Redesigning a minibinder for an Sce7726 family protein

The target is an Sce7726 family protein from Pseudomonadota: MKIYSAAQLSALTRLFSATVFREMAKNGRSGLFRRLLEQTNLVECAGTRATVGDIFDSAFEILKVAGHRDEYIYRAAISHKVLLGTHSLRTASMLNEFRAGNCKADLVILNGTATVYEIKSERDTLARLANQVDNYKRVFAKVNVIASEGHVEGVLATVPGDVGVMCLSKRYQITTVRDAIDRPARICPVTVFESLRTGEATAILKAMDVIVPQVPNTQRHAVMRDLFAALDPATLHVEMVRTLKRTRDLAPLGELIDHLPASLQAAALSVSVRRVDHPRLVDAVSTPLHAAMTWN

The starting design is a minibinder of 74 residues: DIDKRKMSREDAERLRELLKRAREDESSEASYKEAYKLFMKYFPERSDGYLASGRLDDDTIDEILDEIDDYLAQ

Backbone model:
């Protein structure tokens, strides 16, 4: 087993930052990528015909090893194995860092229901976990925690029995320790309302045959909140999932994902870049490594 | 394009500061109100990025911060 320093692992982790991804999309290059790469030995180990994409794949394989993993590796596992592997972008969508109550859910997969995946990687604390899952239950029917092997027992001791517990194994497989209970009737309609864009909230009320009165903007929040408060929670959850699958549709990313290395597909699903920049991003990833080492 | 918005450098720097604080959940009620005023002055077409809670969603914040950073780098 090859040993990596904390500084090398930090640099490898930061290659997958939103900053590097956005710089490549916006500028066709990333000075941060070059500076981070100089803190690793990946250039010395690369073939003479290696591309930027090959470097991302190499970094990903190093970070996949148990003990090296950060949140991105967990996001990639869920993206590959659940969203793209079990479903498709035509039948499912995904929310990233979604504000639910006072917390942000790491990932939510939208299909016939809504399932939260809260990530507890090896270095994460469990201190906020009980509050996090309590907030997510107010918006989403199913809540899972996906944890490192070392955190599984602590997670089971922290979260109630209706919260699912999953593990990302040493072999990079998602295993189920305990199934999540699908319970849309427990959601809080006011918390759902607060989490939505105003247009989404209006669309849901319309789809549920609720008349939205025309009121001054200063009164609109209170009126809309009261309308949501009267909705049946389970019926609201069904319509919320339907609406968010439409308004947060990831199907347009299919072409981009097909042209990116597997190591960057999770970034493409979570980091917002303009569609006009997609070809530039693909070109940046295809850049020969020797040319990328001049990026500024 | 932010150049067409005729944003003063002072307002651009202030909006950037306010949006960064909002992005990190470090804003007061007064700061949210000030951010809204500056946002509606320069980015009114992006108002669909507001959540029902009154917060600007994180994706919209990130996009606007990127545009402001380009402006300030000129």
């Amino acid at each position: 087993m090859k040993i990596y320093s904390a500084a090398q692992l930090s640099a490898l982790t930061r290659l997958f930052s939103a900053t590097v991804f956005r710089e490549m999309a916006k500028n066709g290059r990333s000075g941060l990528f070059r500076r981070l790469l100089e803190q690793t030995n990946l250039v010395e180990c690369a073939g003479t015909r290696a591309t930027v994409g090959d470097i991302f794949d190499s970094a990903f394989e190093i970070l996949k090893v148990a003990g090296h993993r950060d949140e991105y590796i967990y996001r990639a596992a869920i993206s590959h194995k659940v969203l793209l592997g079990t479903h498709s972008l035509r039948t499912a969508s995904m929310l990233n860092e979604f504000r639910a109550g006072n917390c942000k859910a790491d990932l939510v997969i939208l299909n016939g229901t809504a399932t939260v995946y809260e990530i507890k990687s090896e270095r994460d604390t469990l201190a906020r976990l009980a509050n996090q899952v309590d907030n997510y239950k107010r918006v989403f029917a199913k809540v899972n925690v996906i944890a490192s092997e070392g955190h599984v027992e602590g997670v089971l001791a922290t979260v109630p029995g209706d919260v699912g517990v999953m593990c990302l194994s040493k072999r990079y497989q998602i295993t189920t320790v305990r199934d999540a209970i699908d319970r849309p009737a427990r959601i809080c309609p006011v918390t759902v309302f607060e989490s939505l864009r105003t247009g989404e909230a209006t669309a849901i009320l319309k789809a549920m045959d609720v008349i939205v009165p025309q009121v001054p903007n200063t009164q609109r929040h209170a009126v809309m909140r009261d309308l949501f408060a009267a909705l049946d929670p389970a019926t609201l959850h069904v319509e919320m999932v339907r609406t968010l699958k439409r308004t947060r549709d990831l199907a347009p990313l299919g072409e981009l994902i097909d042209h990116l290395p597997a190591s960057l597909q999770a970034a493409a699903l979570s980091v917002s870049v303009r569609r006009v920049d997609h070809p530039r991003l693909v070109d940046a990833v295809s850049t020969p490594l020797h040319a990328a080492m001049t990026w500024n | 394009d932010i150049d067409k918005r005729k944003m003063s450098r002072e307002d651009a720097e202030r909006l950037r500061e306010l949006l960064k604080r909002a992005r990190e959940d470090e804003s007061s009620e007064a700061s949210y109100k000030e951010a809204y005023k500056l946002f509606m002055k320069y980015f009114p077409e992006r108002s669909d990025g507001y959540l029902a809670s009154g917060r600007l969603d994180d994706d919209t914040i990130d996009e606007i911060l990127d545009e402001i950073d380009d402006y300030l780098a000129q």

The site is rich in positive charge. The binder's acidic third helix forms salt bridges with the target's Arg22, Lys26, Arg99 and Lys104. The loop before that helix lies along the target from Phe193 to Arg197, while an earlier binder loop offers Asp25 to the target's Arg99.

All structures and outcomes here are computed predictions, untested by experiment. Each round makes one or two substitutions in the best design so far, called the template.

Round 1 changes tyrosine 50 to phenylalanine and serine 53 to asparagine, and the predicted verdict is unfavorable. In the loop before the third helix, Phe50 gains a backbone hydrogen bond with the target's Thr198, but Asn53 only grazes the target's Glu194, where serine was packed. The binder's Leu51 also loses contact with the target's Leu196. Either substitution could be responsible, and neither is kept.

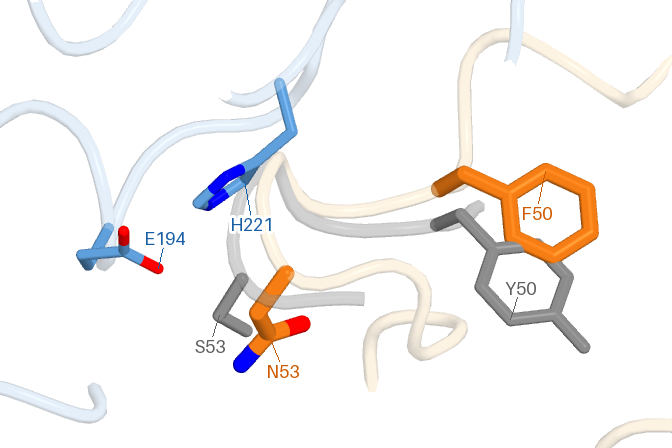
Tyrosine 50 to phenylalanine and serine 53 to asparagine, with old side chains in gray, new ones in orange and the target's Glu194 and His221 in blue. Here and below, any dashes link polar atoms that lie close in one sampled model; the text follows the consensus of the predictions, so the two can differ.

Round 2 changes alanine 52 to leucine and aspartate 62 to arginine, and predicted affinity falls sharply. In the template, Ala52 rests against the target's Phe193 and Asp62 pairs with the target's Arg22. The variant cannot be placed reliably on the target. Turning a salt bridge into two facing arginines is a plausible cause, though the larger leucine may contribute.

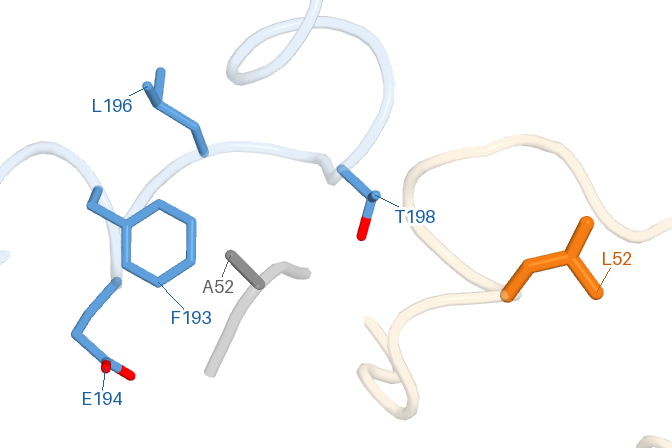
Alanine 52 to leucine, overlaid on the earlier design's pose, with the target's Phe193, Glu194, Leu196 and Thr198.

Round 3 changes aspartate 25 to tyrosine, which is expected to leave a much weaker binder. The aspartate forms a salt bridge with the target's Arg99, and with a bulky neutral ring in its place, no dependable binding pose emerges. Lost charge and added size could both matter. The starting design remains the template.

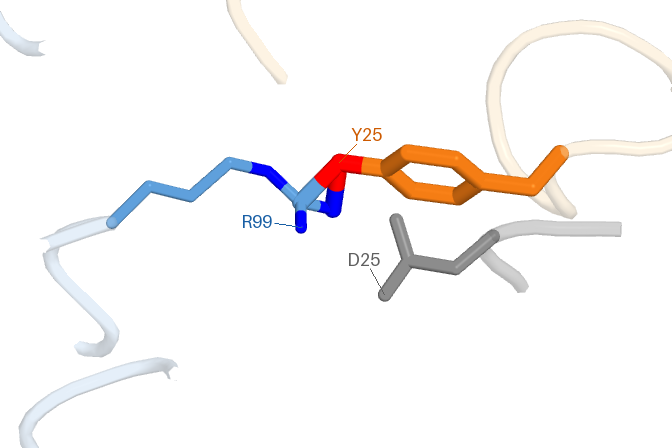
Aspartate 25 to tyrosine, with the target's Arg99.

Round 4 changes tyrosine 32 to proline, and the modelled effect is beneficial. Neither residue makes steady contact with the target from this spot in the second helix. Nearby, however, the backbones of binder residues Asp25 and Glu26 gain hydrogen bonds to the target's Arg99, while Asp25 and Asp58 lose their respective salt bridges to the target's Arg99 and Lys104. Proline restricts the backbone, so it may act by reshaping the preceding loop. This variant becomes the template.

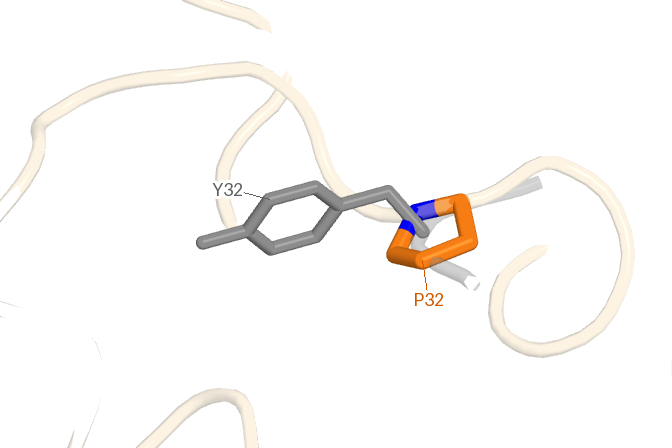
Tyrosine 32 to proline, with no target residue near enough to draw.

Round 5 changes leucine 51 to valine, and computed affinity drops steeply. Leucine lies against the target's Leu196 and Arg197, and valine touches both of these plus Ser195. Elsewhere, binder residues 26 to 28 lose hydrogen bonds to the target's Arg99 and Gly101. The shorter side chain may seat the binder differently, at a cost that new salt bridges from the third helix do not repay. Leucine stays.

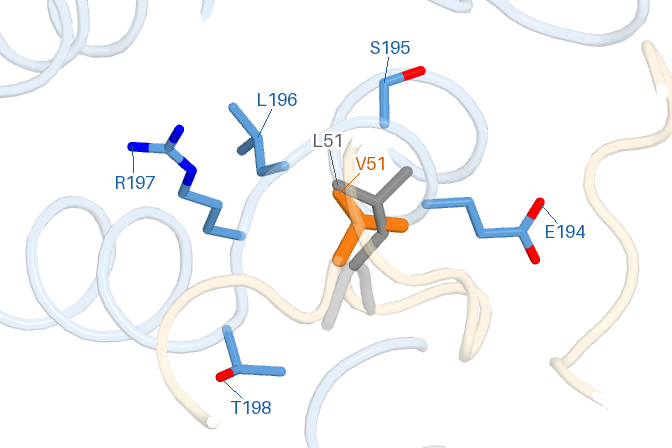
Leucine 51 to valine, with the target's Glu194 through Thr198.

Round 6 changes tyrosine 50 to leucine, which is predicted to give about as good a binder as the template. Both residues hydrogen bond to the target's Thr198 from backbone to backbone, which probably explains why the ring is dispensable. With no clear gain, the template keeps its tyrosine.

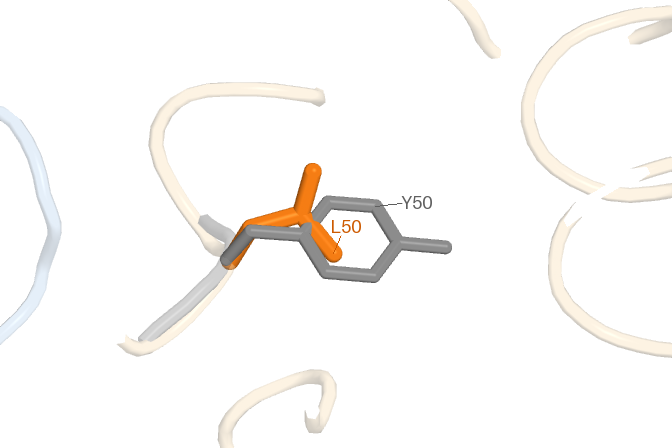
Tyrosine 50 to leucine, with no target residue near enough to draw.

Round 7 changes arginine 55 to tyrosine, and the prediction is that this does harm. The binder's Arg55 sits in a loop against the target's Arg99, putting two positive charges close together. Tyrosine keeps the packing and removes the apparent repulsion, but the backbones of binder residues Asp25 and Ser27 lose their hydrogen bonds to that same target arginine.

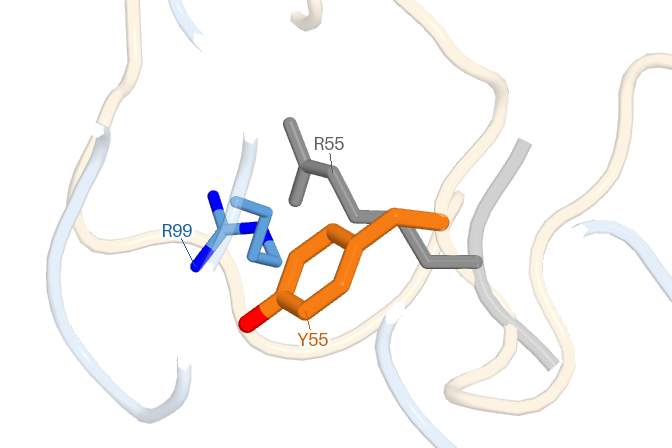
Arginine 55 to tyrosine, with the target's Arg99.

Round 8 changes arginine 55 to phenylalanine, and modelled affinity decreases relative to the template. This ring also rests on the target's Arg99, and the same backbone hydrogen bonds disappear. The similar result suggests that tyrosine's hydroxyl group is not the source of the trouble.

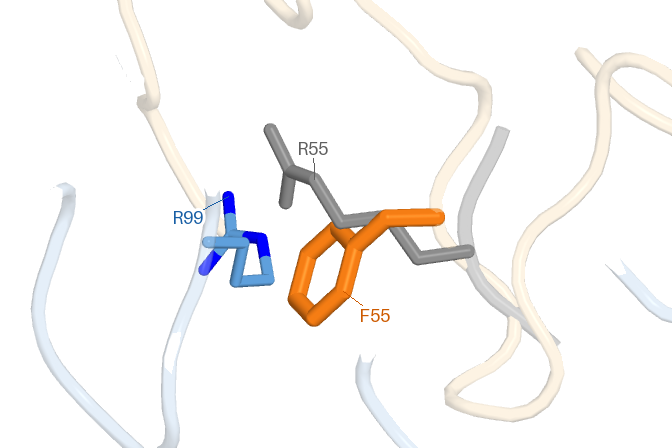
Arginine 55 to phenylalanine, with the target's Arg99.

Round 9 changes arginine 55 to glutamate, which is expected to make the binder far weaker. Glutamate forms a salt bridge with the target's Arg99, yet binder residues Asp25 and Glu26 lose their backbone bonds to it. Arginines can stack their flat ends despite their like charges, and Arg55 may hold the target's Arg99 where the binder's earlier loop can reach it. That would fit all three replacements, none of which is kept.

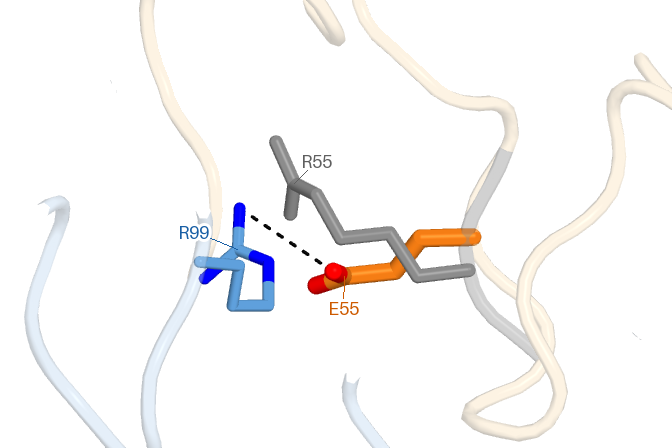
Arginine 55 to glutamate, with the target's Arg99.

Round 10 changes alanine 52 to tyrosine, and the computed verdict goes against it. Tyrosine preserves alanine's contact with the target's Phe193 and its backbone bonds to Leu196 and His221, and spreads onto further target residues, including Thr198, Ala201 and Met224. Meanwhile the binder's Ser53 and Ser28 lose their contacts with the target's Glu194 and Gly101, respectively. The extra bulk may disturb more than it adds.

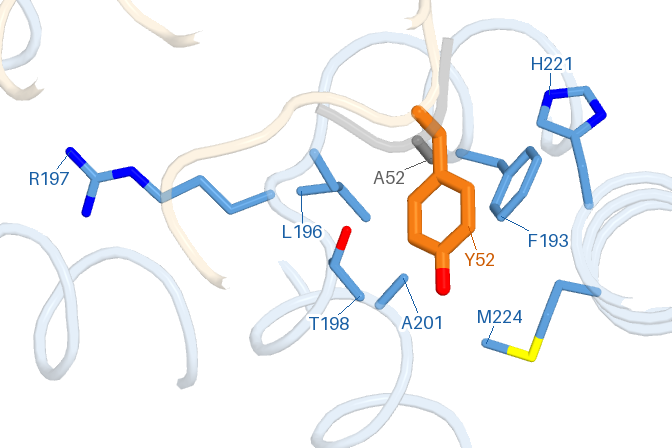
Alanine 52 to tyrosine, with target residues including Phe193, Thr198, Ala201, His221 and Met224.

Round 11 changes aspartate 48 to glutamate and aspartate 58 to asparagine, and predicted affinity decreases greatly. In the template, Asp48 only brushes the target's Arg197 from a loop, whereas Asp58 forms a salt bridge from the third helix to the target's Arg99. The variant's placement is too uncertain to interpret. The lost charge is a natural suspect, but this round cannot separate the two substitutions.

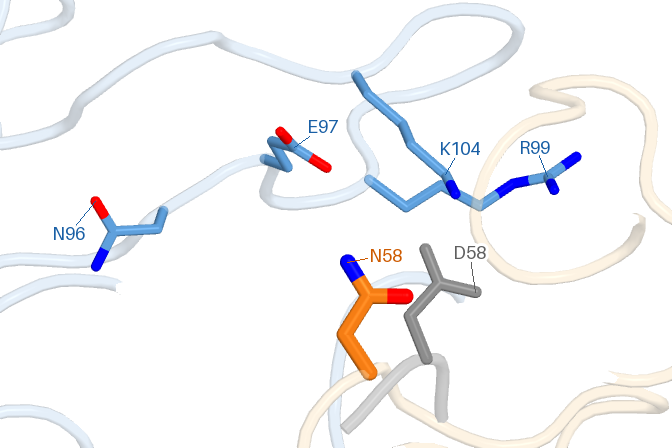
Aspartate 58 to asparagine, with the target's Asn96, Glu97, Arg99 and Lys104.

Round 12 changes serine 28 to histidine, leaving what is predicted to be a weaker binder. Histidine keeps this loop position's hydrogen bond to the backbone of the target's Gly101 and adds packing against both Gly101 and Arg99. The contacts do not explain the loss, and serine stays.

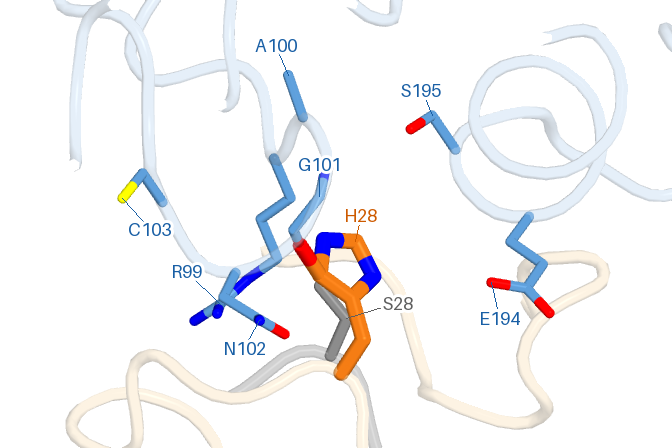
Serine 28 to histidine, with the target's Arg99 through Cys103, Glu194 and Ser195.

Round 13 changes aspartate 58 to asparagine alone, and the modelled effect is detrimental. The salt bridge to the target's Arg99 becomes a hydrogen bond, and the binder's Glu26 and Ser28 lose hydrogen bonds to the target. Since the two side chains are nearly the same size, charge appears to matter here. The setback is smaller than in round 11, suggesting that the substitution at position 48 contributes there.

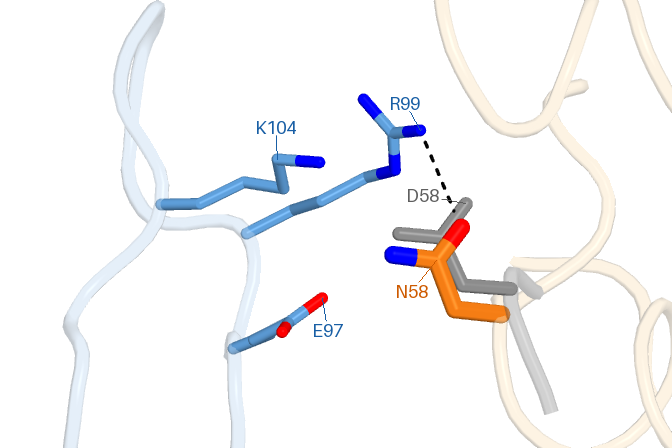
Aspartate 58 to asparagine, with the target's Glu97, Arg99 and Lys104.

Round 14 changes aspartate 25 to proline, and computed affinity declines. Aspartate's backbone hydrogen bond to the target's Arg99 gives way to a glancing contact, and the binder's Glu26 and Ser27 lose their bonds to it too. Proline removes a negative charge, as tyrosine does in round 3, and may also force an unsuitable shape on the loop.

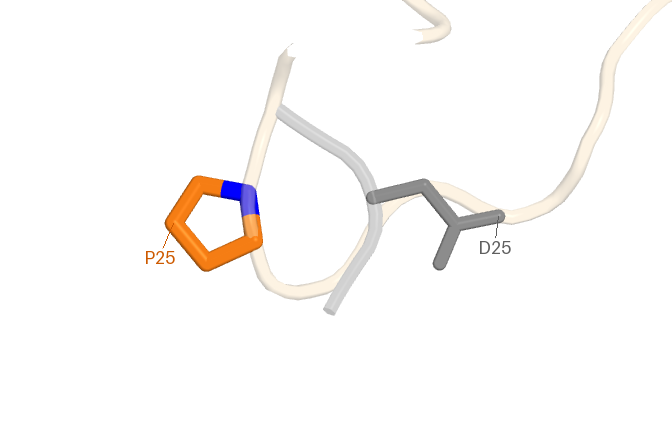
Aspartate 25 to proline, with no target residue near enough to draw.

Round 15 changes serine 27 to tryptophan, which is expected to weaken binding. Serine's backbone bonds to the target's Arg99, while tryptophan finds no lasting contact. The binder's Asp25 and Glu26 also lose their backbone bonds, although Asp25 regains its salt bridge. The large ring may not fit this arrangement of the loop. The template is still the design from round 4.

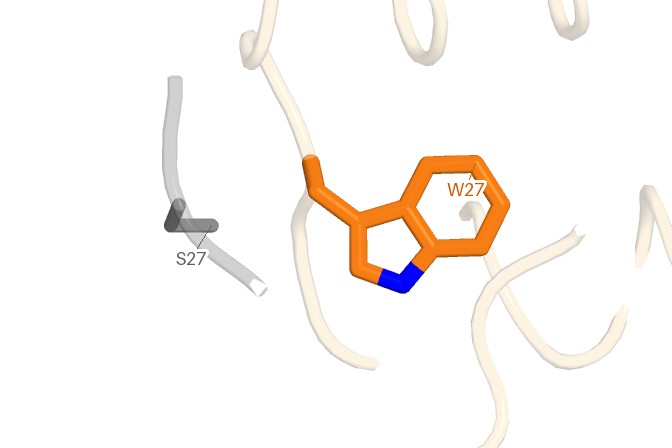
Serine 27 to tryptophan, with the old binder overlaid on the new pose and no target residue near enough to draw.

Round 16 changes glutamate 45 to aspartate and glutamate 63 to leucine, and the predicted verdict is favorable. Loop position 45 has no steady target contact before or after. In the third helix, Glu63 hardly reaches the target's Ser272, whereas leucine settles against Ser272, Val273 and Arg274, and the binder's Asp59 gains a hydrogen bond to that serine. Leucine suits a surface made of valine and the hydrocarbon stem of arginine, so it offers a plausible explanation, but neither substitution is tested alone. Binder residues 25 to 27 lose their backbone bonds to the target's Arg99 as the Asp25 salt bridge returns, so those bonds are evidently not essential. Both substitutions enter the template.

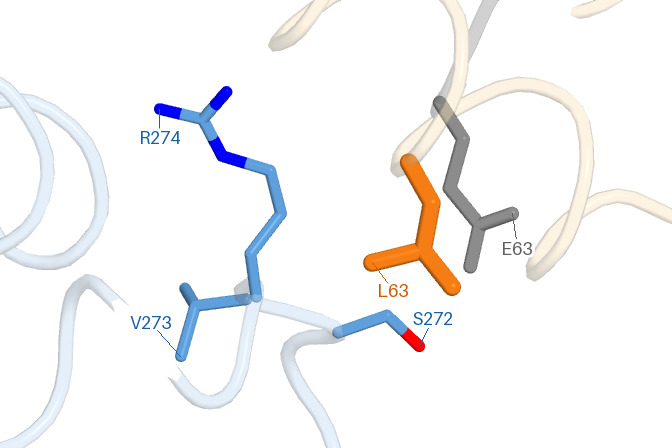
Glutamate 63 to leucine, with the target's Ser272, Val273 and Arg274.

Round 17 changes serine 31 to glutamate, and modelled affinity increases. This position in the second helix makes no steady target contact with either side chain, so the contacts give no explanation. Glutamate might stabilize the helix or add distant attraction to the positive site. The substitution is kept.

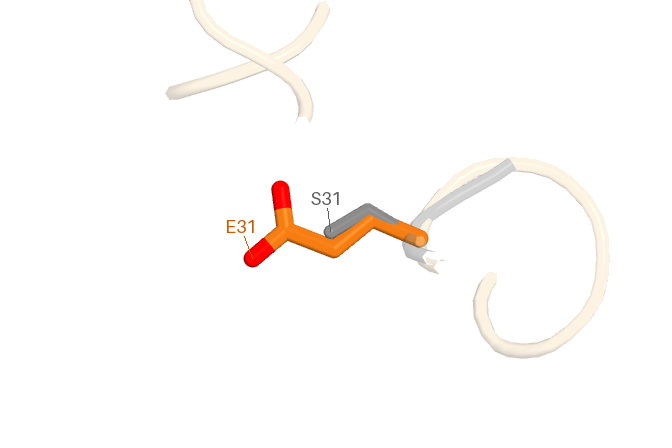
Serine 31 to glutamate, with no target residue near enough to draw.

The best design overall is this last template: DIDKRKMSREDAERLRELLKRAREDESSEAEPKEAYKLFMKYFPDRSDGYLASGRLDDDTIDLILDEIDDYLAQ

It combines serine 31 to glutamate, tyrosine 32 to proline, glutamate 45 to aspartate and glutamate 63 to leucine. It is predicted to be a far better binder than the starting design, and its interface is modelled with confidence. Of the four new residues, only Leu63 steadily touches the target.

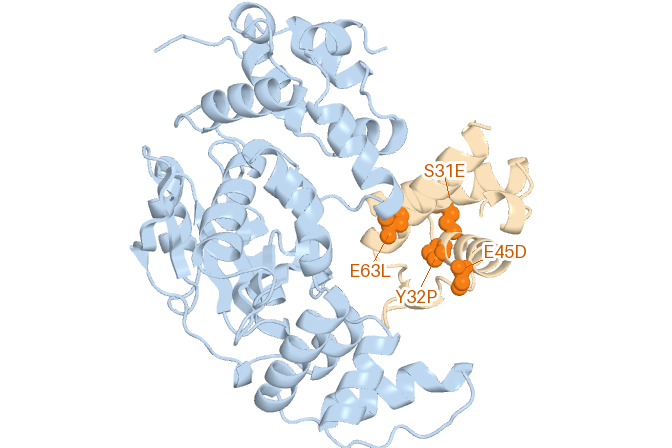
The final complex, with the target in pale blue, the binder in pale orange and side chains that differ from the start as orange spheres.

For this target, the predictions favor an acidic binding face with a closely fitted loop. In the final model, the binder's Asp25 and Asp58 pair with the target's Arg99, and its Asp57, Asp62, Asp69 and Asp70 pair with the target's Arg197, Arg22, Lys26 and Arg274, respectively. Along the target's Phe193 to Thr198, the favored binder loop has leucine at 51 and a small alanine at 52 and retains serine at 53, while position 50 bonds through its backbone and accepts leucine as well as tyrosine. A hydrophobic side chain at binder position 63 appears to suit the patch around the target's Val273, although that evidence comes from a paired substitution. Away from direct contact, glutamate at 31 and proline at 32 each help.

The predictions argue against removing the aspartates at binder positions 25 and 58, shortening Leu51 to valine, or putting large rings at 27, 28 or 52. They also favor keeping Arg55, despite its positive neighbor on the target. Extra packing or a new salt bridge is worth judging by what it does to the rest of the interface, since here each can accompany weaker predicted binding.